The patch of the target that this binder covers is mostly aromatic: tryptophans supplied by a helix and by neighbouring loops, with a lysine on one side and acidic residues close by. The target is a DinB family protein from Anaerolineae, and the binder is a 92-residue minibinder. Nothing described here was measured; the structures and the binding effects alike are computational predictions.

Target sequence: MTTATQLFAHWQQVRRVLIETANKFTEADLSFAPFEGAWTVGQILCHIADAEEGWFQYVIHRQYEKWPDQFTPANYLTLAAIQQGWAEVHTRTEAYLDTLPLEDLDQIILTPWGSNFSLNWIIWHVIEHEIHHRGELSLILGMLGREGLDV

Starting binder sequence: MAKFSNLSRREQLREILEMLRDGFREIGSDALPGVADKAEENGLDDPEVLALLKAAAESSSADQSRLGHAAVDFSSPNYRDDILRVIEEALQ

Modelled complex:
Amino acid sequence: MTTATQLFAHWQQVRRVLIETANKFTEADLSFAPFEGAWTVGQILCHIADAEEGWFQYVIHRQYEKWPDQFTPANYLTLAAIQQGWAEVHTRTEAYLDTLPLEDLDQIILTPWGSNFSLNWIIWHVIEHEIHHRGELSLILGMLGREGLDV
Amino acid sequence: MAKFSNLSRREQLREILEMLRDGFREIGSDALPGVADKAEENGLDDPEVLALLKAAAESSSADQSRLGHAAVDFSSPNYRDDILRVIEEALQ
């Protein structure tokens, strides 16, 4: 049976490039913000996990009463801890996709705030979000005098 | 999440703020129709905030020149923050 994992297999490459991008930062960089009021590198890195966890476990699976608030710099003090959090979140997502038949991708999910989206849309939105912030991180590497990743 | 009928007005407004913050963060102003619908369906005990939410939802998809609101200028690039501020002030 073909499942969502096969359709979204390119996410594996997206994730590998994210990890490679993250590996170009140092621990000191986690507190860097490109301008006053901007998110720090640590906040952006944590937010990638926050969005994936929230869309799958809060919006789709309804495992929480509120959008989870665990992925913050206060809870994830190092690059290694952040990447471990990424891996734990993504392993749960992959386990779900492995069981999701392609015909179920048209199923409509009502979000806790009242919006309607198909599962297909939600999965693409999480992938798009990860790519969006990966691009943001690559720009920040350039601001720090380092080479970002060309994809 | 408890039904609105079991919540005080302040608790209801906090729930609305959380819905707006999640929706605005994840899908921008496209969240407004859904939040307005939930507030109305669940009987939000704040008519001025409900009217604000409904006006904001309509202006995001319709002729904005007809759907103004005294507390929030929907043509402002900051109107989402202004909606949040009005509701936060209602909690004070």
């Amino acid at each position: 049976m073909t499942t969502a994992t096969q359709l979204f297999a390119h996410w594996q490459q997206v994730r590998r490039v994210l990890i490679e991008t993250a590996n170009k930062f140092t621990e000191a960089d986690l507190s860097f913000a490109p301008f006053e009021g901007a998110w720090t590198v640590g906040q952006i890195l944590c937010h990638i996990a926050d969005a994936e966890e929230g869309w799958f476990q809060y919006v789709i699976h309804r495992q929480y009463e509120k959008w989870p608030d665990q992925f913050t710099p206060a809870n994830y003090l190092t690059l290694a801890a952040i990447q471990q959090g990424w891996a734990e979140v993504h392993t749960r997502t992959e386990a779900y996709l492995d069981t999701l038949p392609l015909e179920d991708l048209d199923q409509i999910i009502l979000t806790p705030w009242g919006s309607n989206f198909s599962l297909n849309w939600i999965i693409w939105h999480v992938i798009e979000h990860e790519i969006h912030h990966r691009g943001e991180l690559s720009l920040i590497l350039g601001m720090l005098g380092r080479e970002g990743l060309d994809v | 999440m408890a039904k609105f009928s079991n919540l005080s007005r302040r608790e209801q407004l906090r729930e609305i703020l959380e819905m707006l913050r999640d929706g605005f963060r994840e899908i921008g102003s496209d969240a407004l129709p859904g939040v307005a619908d939930k507030a109305e369906e669940n009987g939000l005990d704040d008519p001025e905030v409900l009217a604000l939410l409904k006006a904001a939802a309509e202006s995001s998809s319709a002729d904005q020149s007809r759907l103004g609101h005294a507390a929030v200028d929907f043509s402002s690039p900051n109107y989402r923050d202004d909606i949040l501020r009005v509701i936060e002030e209602a909690l004070q």

In the starting model, helix 2 of the binder did most of the work. Its Glu18 formed a salt bridge with target Lys66, and Met19 lay against target Trp113. Asp22 and Arg25 both rested on target Trp67, with Asp22 also touching Trp113 and Arg25 touching His47. Glu26 hydrogen-bonded to target Trp55, and Ile27 sat among Trp55, Phe117 and Trp121. From helix 3, Val35 and Lys38 reached the Trp113 loop. This design was the first parent.

The first mutant carried M1L and I27M, and its predicted affinity fell sharply. Met1, in the N-terminal loop, had no steady contact with the target, whereas Ile27 packed against target Trp55, Phe117 and Trp121. The model could not place the mutant reliably, so its new contacts cannot be read. Methionine is longer and more flexible than isoleucine, which may suit this aromatic pocket less well, though the two substitutions were not separated. The parent stayed as it was.

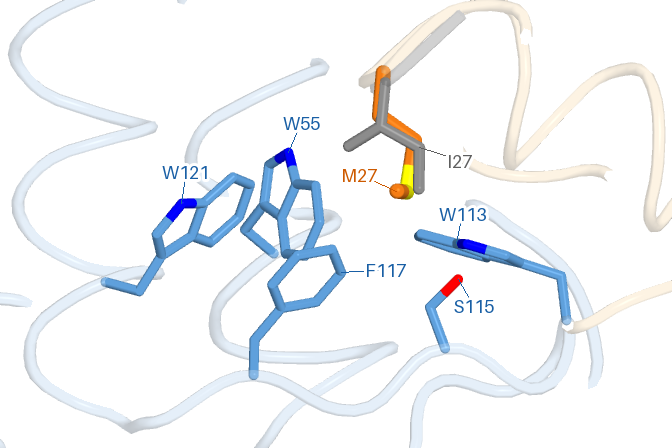
Close-up of the I27M substitution, with the old side chain in gray, the new one in orange and target residues including Trp55, Phe117 and Trp121 in blue. Each close-up shows one of several predicted models, with close polar atoms joined by dashes; the discussion ignores those that don't recur across predictions.

The next mutant combined R25H and K38G, predicted to be a large loss for binding. Arg25 had packed on target His47 and Trp67, and Lys38 on Pro112, Trp113 and Gly114. Histidine is shorter than arginine and glycine has no side chain at all, so both contacts were probably reduced, but the pair cannot be divided. The parent was kept.

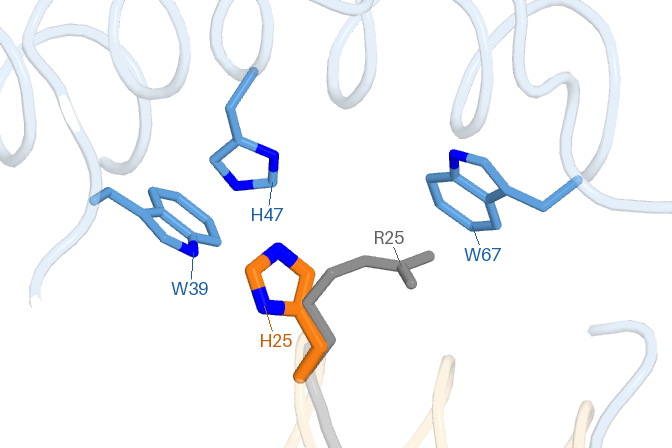
Close-up of R25H, laid onto the parent's pose, with target Trp39, His47 and Trp67.

E26L was then tried alone. With it in the sequence, affinity was predicted to be much lower. Glu26 had hydrogen-bonded to target Trp55, packed on Trp55, Trp67 and Trp113, and used its backbone to hydrogen-bond to His125. Leucine cannot make the side chain's polar interaction, a plausible cost in this parent, which remained in place.

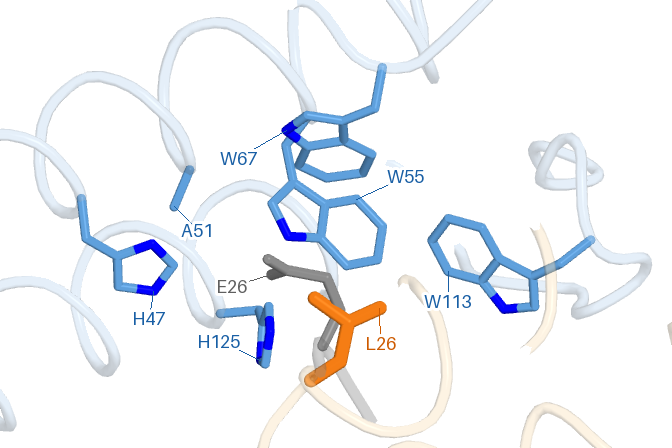
Close-up of E26L, laid onto the parent's pose, with target residues including Trp55, Trp67, Trp113 and His125.

R25V and V35L came together in the following mutant, and the modelled interaction with the target weakened greatly. Arg25 had lain on His47 and Trp67, while Val35 packed on Trp113 and paired with it backbone to backbone. Valine gives up arginine's length and charge, and leucine adds bulk beside Trp113; either could have hurt. The parent did not change.

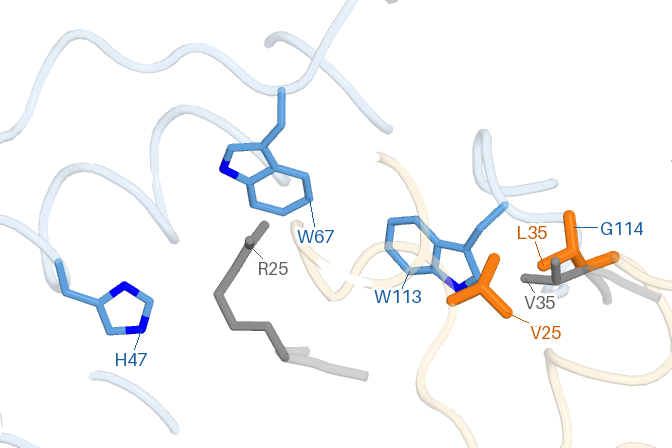
Close-up of R25V and V35L, laid onto the parent's pose, with target His47, Trp67, Trp113 and Gly114.

The mutant with E15W and I27L was computed to be strongly unfavorable for binding. Glu15 had only grazed target Lys66, while Ile27 was buried against Trp55, Phe117 and Trp121. Tryptophan removes a negative charge near a lysine, and leucine matches isoleucine in size but not in shape. Which mattered more is unresolved, and neither was carried forward.

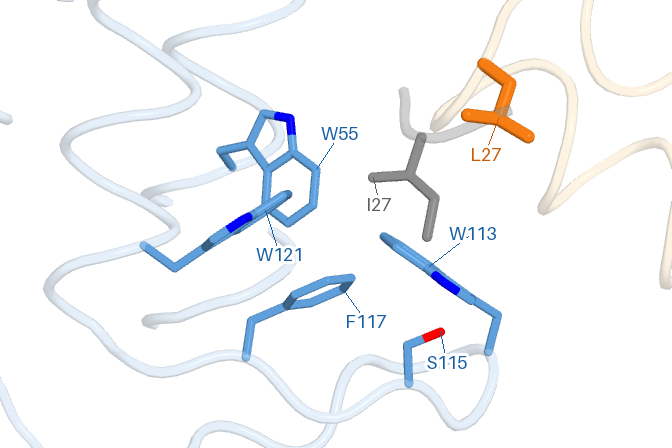
Close-up of the I27L substitution, with target residues including Trp55, Phe117 and Trp121.

For the mutant bearing E15N and M19Q, the predicted change in affinity was again a large loss. Glu15 touched Lys66 lightly, and Met19 packed on Trp113. Asparagine lacks glutamate's charge, and glutamine puts a polar group where a hydrophobic one had faced an aromatic ring. Both changes are reasonable suspects, and the parent stood.

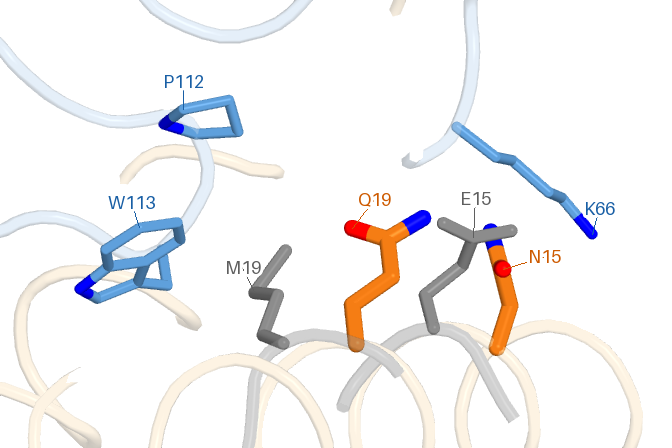
Close-up of E15N and M19Q, laid onto the parent's pose, with target Lys66, Pro112 and Trp113.

E26R and K38G were introduced next, a pair predicted to be a severe loss for binding. Glu26 had made its hydrogen bond to Trp55 and packed among the tryptophans; Lys38 had covered Pro112, Trp113 and Gly114. Arginine reverses the charge at position 26, and glycine removes the side chain at 38. The separate contributions are unknown, and the parent was retained.

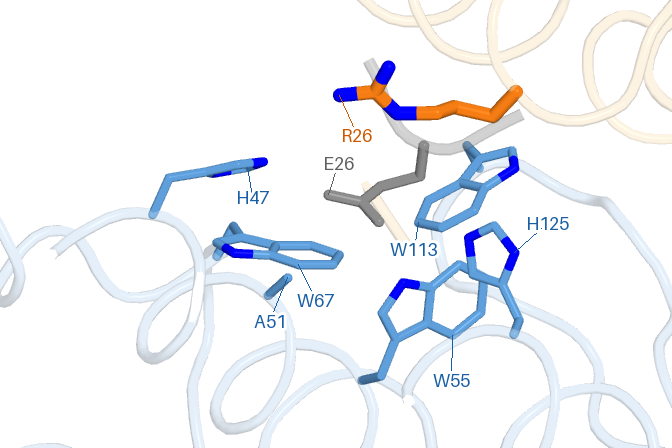
Close-up of E26R, laid onto the parent's pose, with target residues including Trp55, Trp67, Trp113 and His125.

The single substitution M19L followed. Once it was in the sequence, predicted affinity was higher, a plain gain. Met19 had packed on target Trp113; Leu19 packed on both Pro112 and Trp113. Leucine stays hydrophobic but is more compact and less flexible, which may fit this spot better. M19L was carried forward into the new parent.

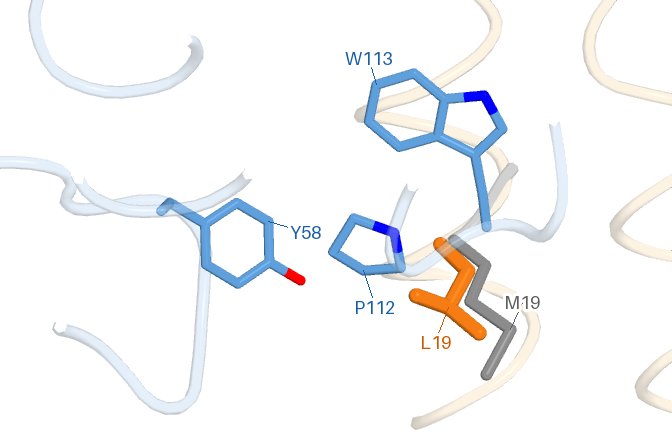
Close-up of M19L, with target Tyr58, Pro112 and Trp113.

The same position was revisited with L19T, and the interaction between binder and target was modelled as far weaker. Leu19's packing on Pro112 and Trp113 could no longer be seen in any trustworthy arrangement. Threonine is smaller and partly polar, so it offers less hydrophobic surface to those two residues. Leu19 stayed.

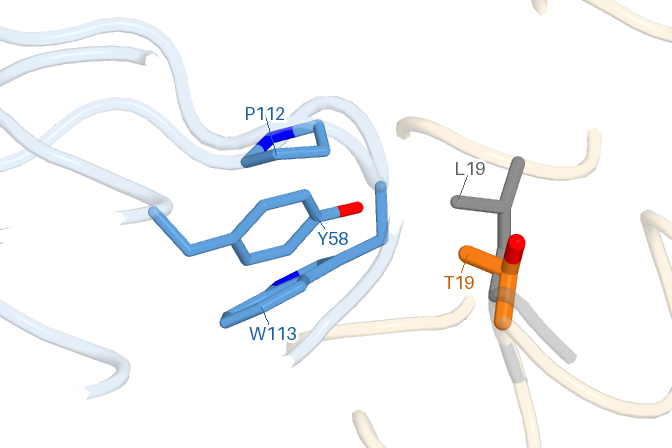
Close-up of L19T, laid onto the parent's pose, with target Tyr58, Pro112 and Trp113.

E18A and D22S were made together, with an effect computed as heavily unfavorable for binding. Glu18 had packed on Lys66 and formed a salt bridge with it, while Asp22 lay against Trp67 and Trp113. Both substitutions remove a negative charge, and alanine certainly cannot keep the salt bridge. The loss still belongs to the pair, and the parent was unchanged.

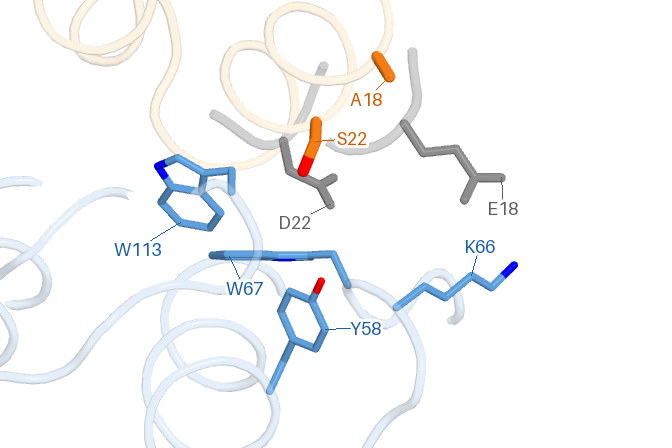
Close-up of E18A and D22S, with target Tyr58, Lys66, Trp67 and Trp113.

E26L returned, this time with A70P and in a parent that already had Leu19. This mutant was predicted to gain affinity, again plainly. In the parent, Glu26 hydrogen-bonded to Trp55 but also sat near target Asp50, a like charge. Leu26 packed on Ala51, Gly54, Trp55, Trp67 and Trp113, keeping the backbone hydrogen bond to His125. Elsewhere, Asp22 gained a hydrogen bond to Tyr58 and lost its packing on Trp113, while Arg25 gained a salt bridge with Asp50 and lost its contact with His47. Relief of the repulsion may have helped. However, E26L alone had failed earlier, and whether Leu19 or Pro70, which touches nothing on the target, made the difference was not tested. Both substitutions were carried forward.

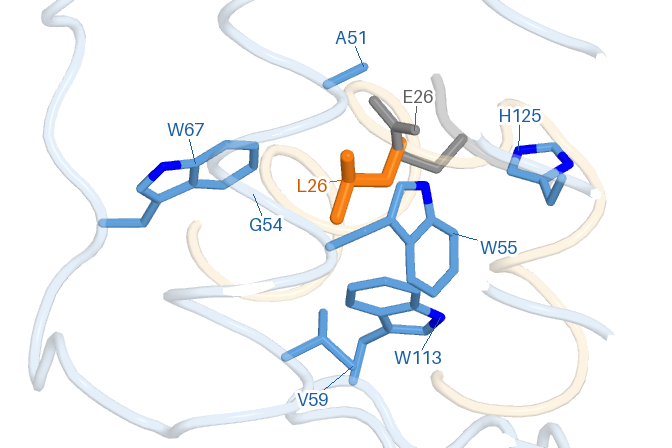
Close-up of E26L, with target residues including Ala51, Gly54, Trp55, Trp67 and Trp113.

L19M put the original residue back into the improved parent, and it was predicted to be a large loss for binding. Leu19 had been packing on Pro112 and Trp113, and no dependable placement was obtained with methionine. That agrees with the earlier gain from the opposite change: side-chain shape seems to matter here as well as hydrophobicity. Leucine was kept.

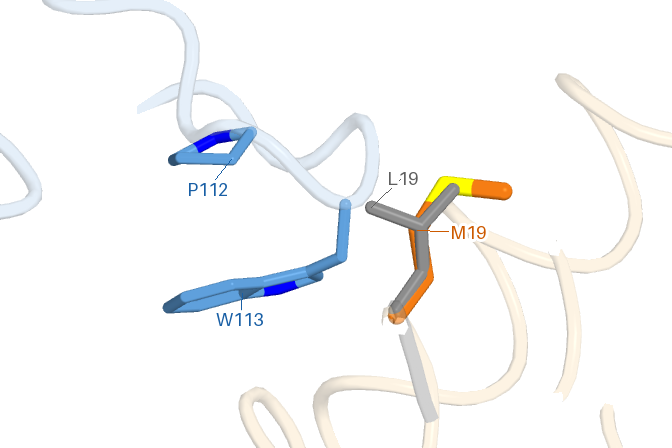
Close-up of L19M, laid onto the parent's pose, with target Pro112 and Trp113.

With D22E and R25F both in the sequence, affinity was predicted to be much lower. Asp22 had hydrogen-bonded to Tyr58 and packed on it and Trp67. Arg25 had formed salt bridges with Asp50 and Asp69, packed on Trp67, and hydrogen-bonded through its side chain to the backbone of Pro68. Phenylalanine cannot form those salt bridges, a likely cost, although the longer glutamate may have contributed. The parent held.

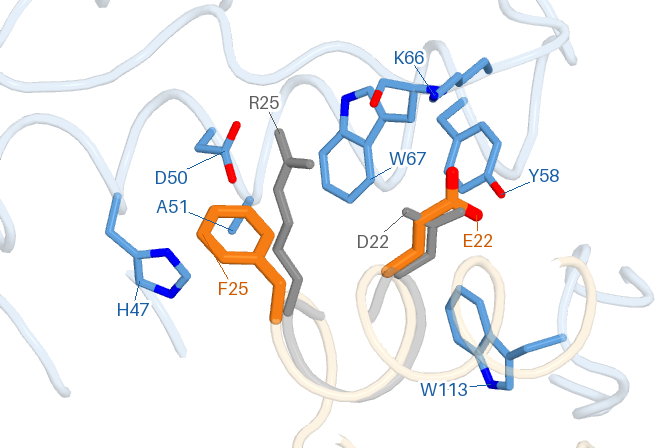
Close-up of D22E and R25F, laid onto the parent's pose, with target residues including Asp50, Tyr58 and Trp67.

I27Y was tested by itself, and the modelled interaction weakened markedly. Ile27 now packed on Trp55, Trp113, Phe117 and His125. Tyrosine is aromatic, like much of its surroundings, but it is bulkier and brings a hydroxyl group, so a poor fit is the simplest inference. Isoleucine remained.

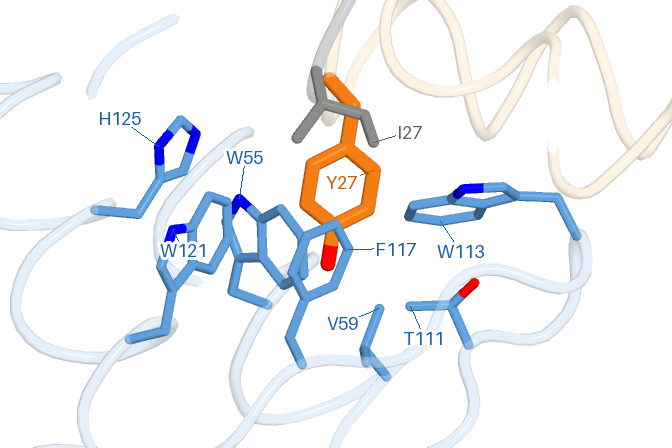
Close-up of I27Y, laid onto the parent's pose, with target residues including Trp55, Trp113, Phe117 and His125.

D22E appeared again, now beside L26I, and the pair was computed to be very unfavorable for binding. Asp22 had its hydrogen bond to Tyr58, and Leu26 its packing on Ala51, Gly54 and the three tryptophans. Glutamate keeps the charge but is longer; isoleucine keeps the greasy character but branches differently. Either change of shape could be responsible, and neither was adopted.

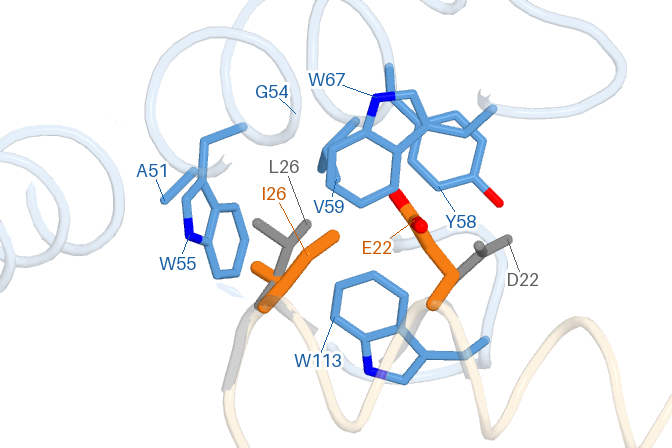
Close-up of D22E and L26I, laid onto the parent's pose, with target residues including Ala51, Trp55, Tyr58 and Trp67.

The last mutant held K38N and G68S, and its predicted affinity showed a plain gain. Lys38 had been only skimming Pro112, Trp113 and Gly114, and Asn38 did the same. Residue 68, in a loop, had no steady contact before or after. The contacts therefore do not explain the improvement, and the two substitutions cannot be told apart. Both were carried forward.

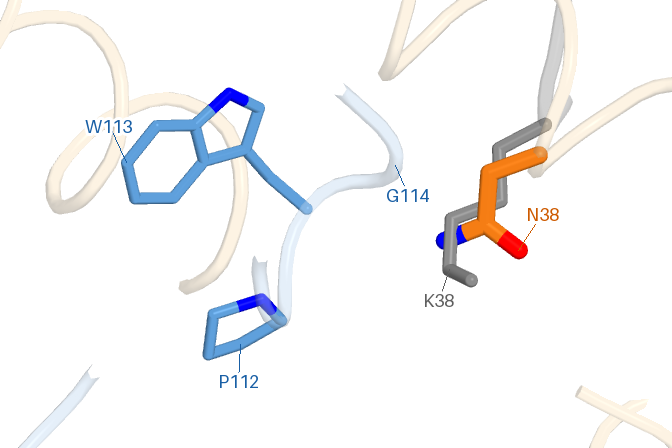
Close-up of K38N, with target Pro112, Trp113 and Gly114.

That mutant was the best of the run, predicted to bind far better than the starting design. It carries M19L, E26L, A70P, K38N and G68S.

Final binder sequence: MAKFSNLSRREQLREILELLRDGFRLIGSDALPGVADNAEENGLDDPEVLALLKAAAESSSADQSRLSHPAVDFSSPNYRDDILRVIEEALQ

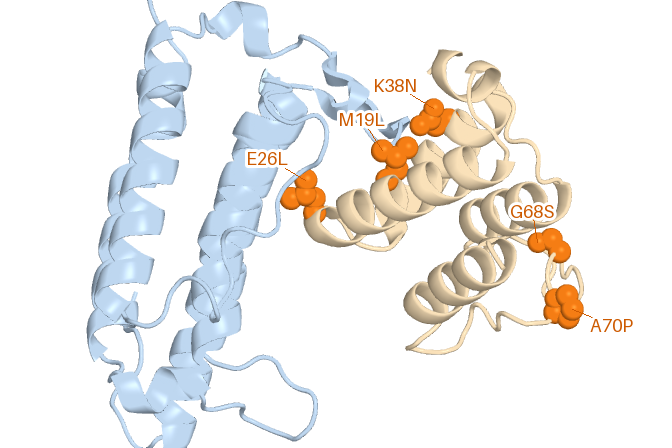
The whole final complex, with the target in pale blue, the binder in pale orange and the side chains that differ from the start as orange spheres.

What the predictions favor is a helix with a hydrophobic face for the tryptophans and charged residues around it. Position 19 carries the clearest lesson: leucine against Pro112 and Trp113 was preferred to methionine in both directions, and threonine failed. Position 27 favored isoleucine; tyrosine failed alone, and methionine and leucine failed in pairs. At 26, leucine worked among Ala51, Gly54 and the tryptophans, but only in the later background, so it should not be treated as a gain in every context.

Around that face, Glu18 and, in the final model, Glu15 pair with Lys66, while Arg25 answers Asp50 and Asp69. Asp22 reaches Tyr58. Keeping these charges looks prudent, as does keeping Val35 beside Trp113, but the evidence is softer because every substitution at these positions was tested in a pair. At 38, asparagine was part of a gain and glycine part of two losses, so some side chain there may be worth having. The changes to avoid first are polar or poorly shaped replacements at 19 and 27, and the loss of arginine at 25.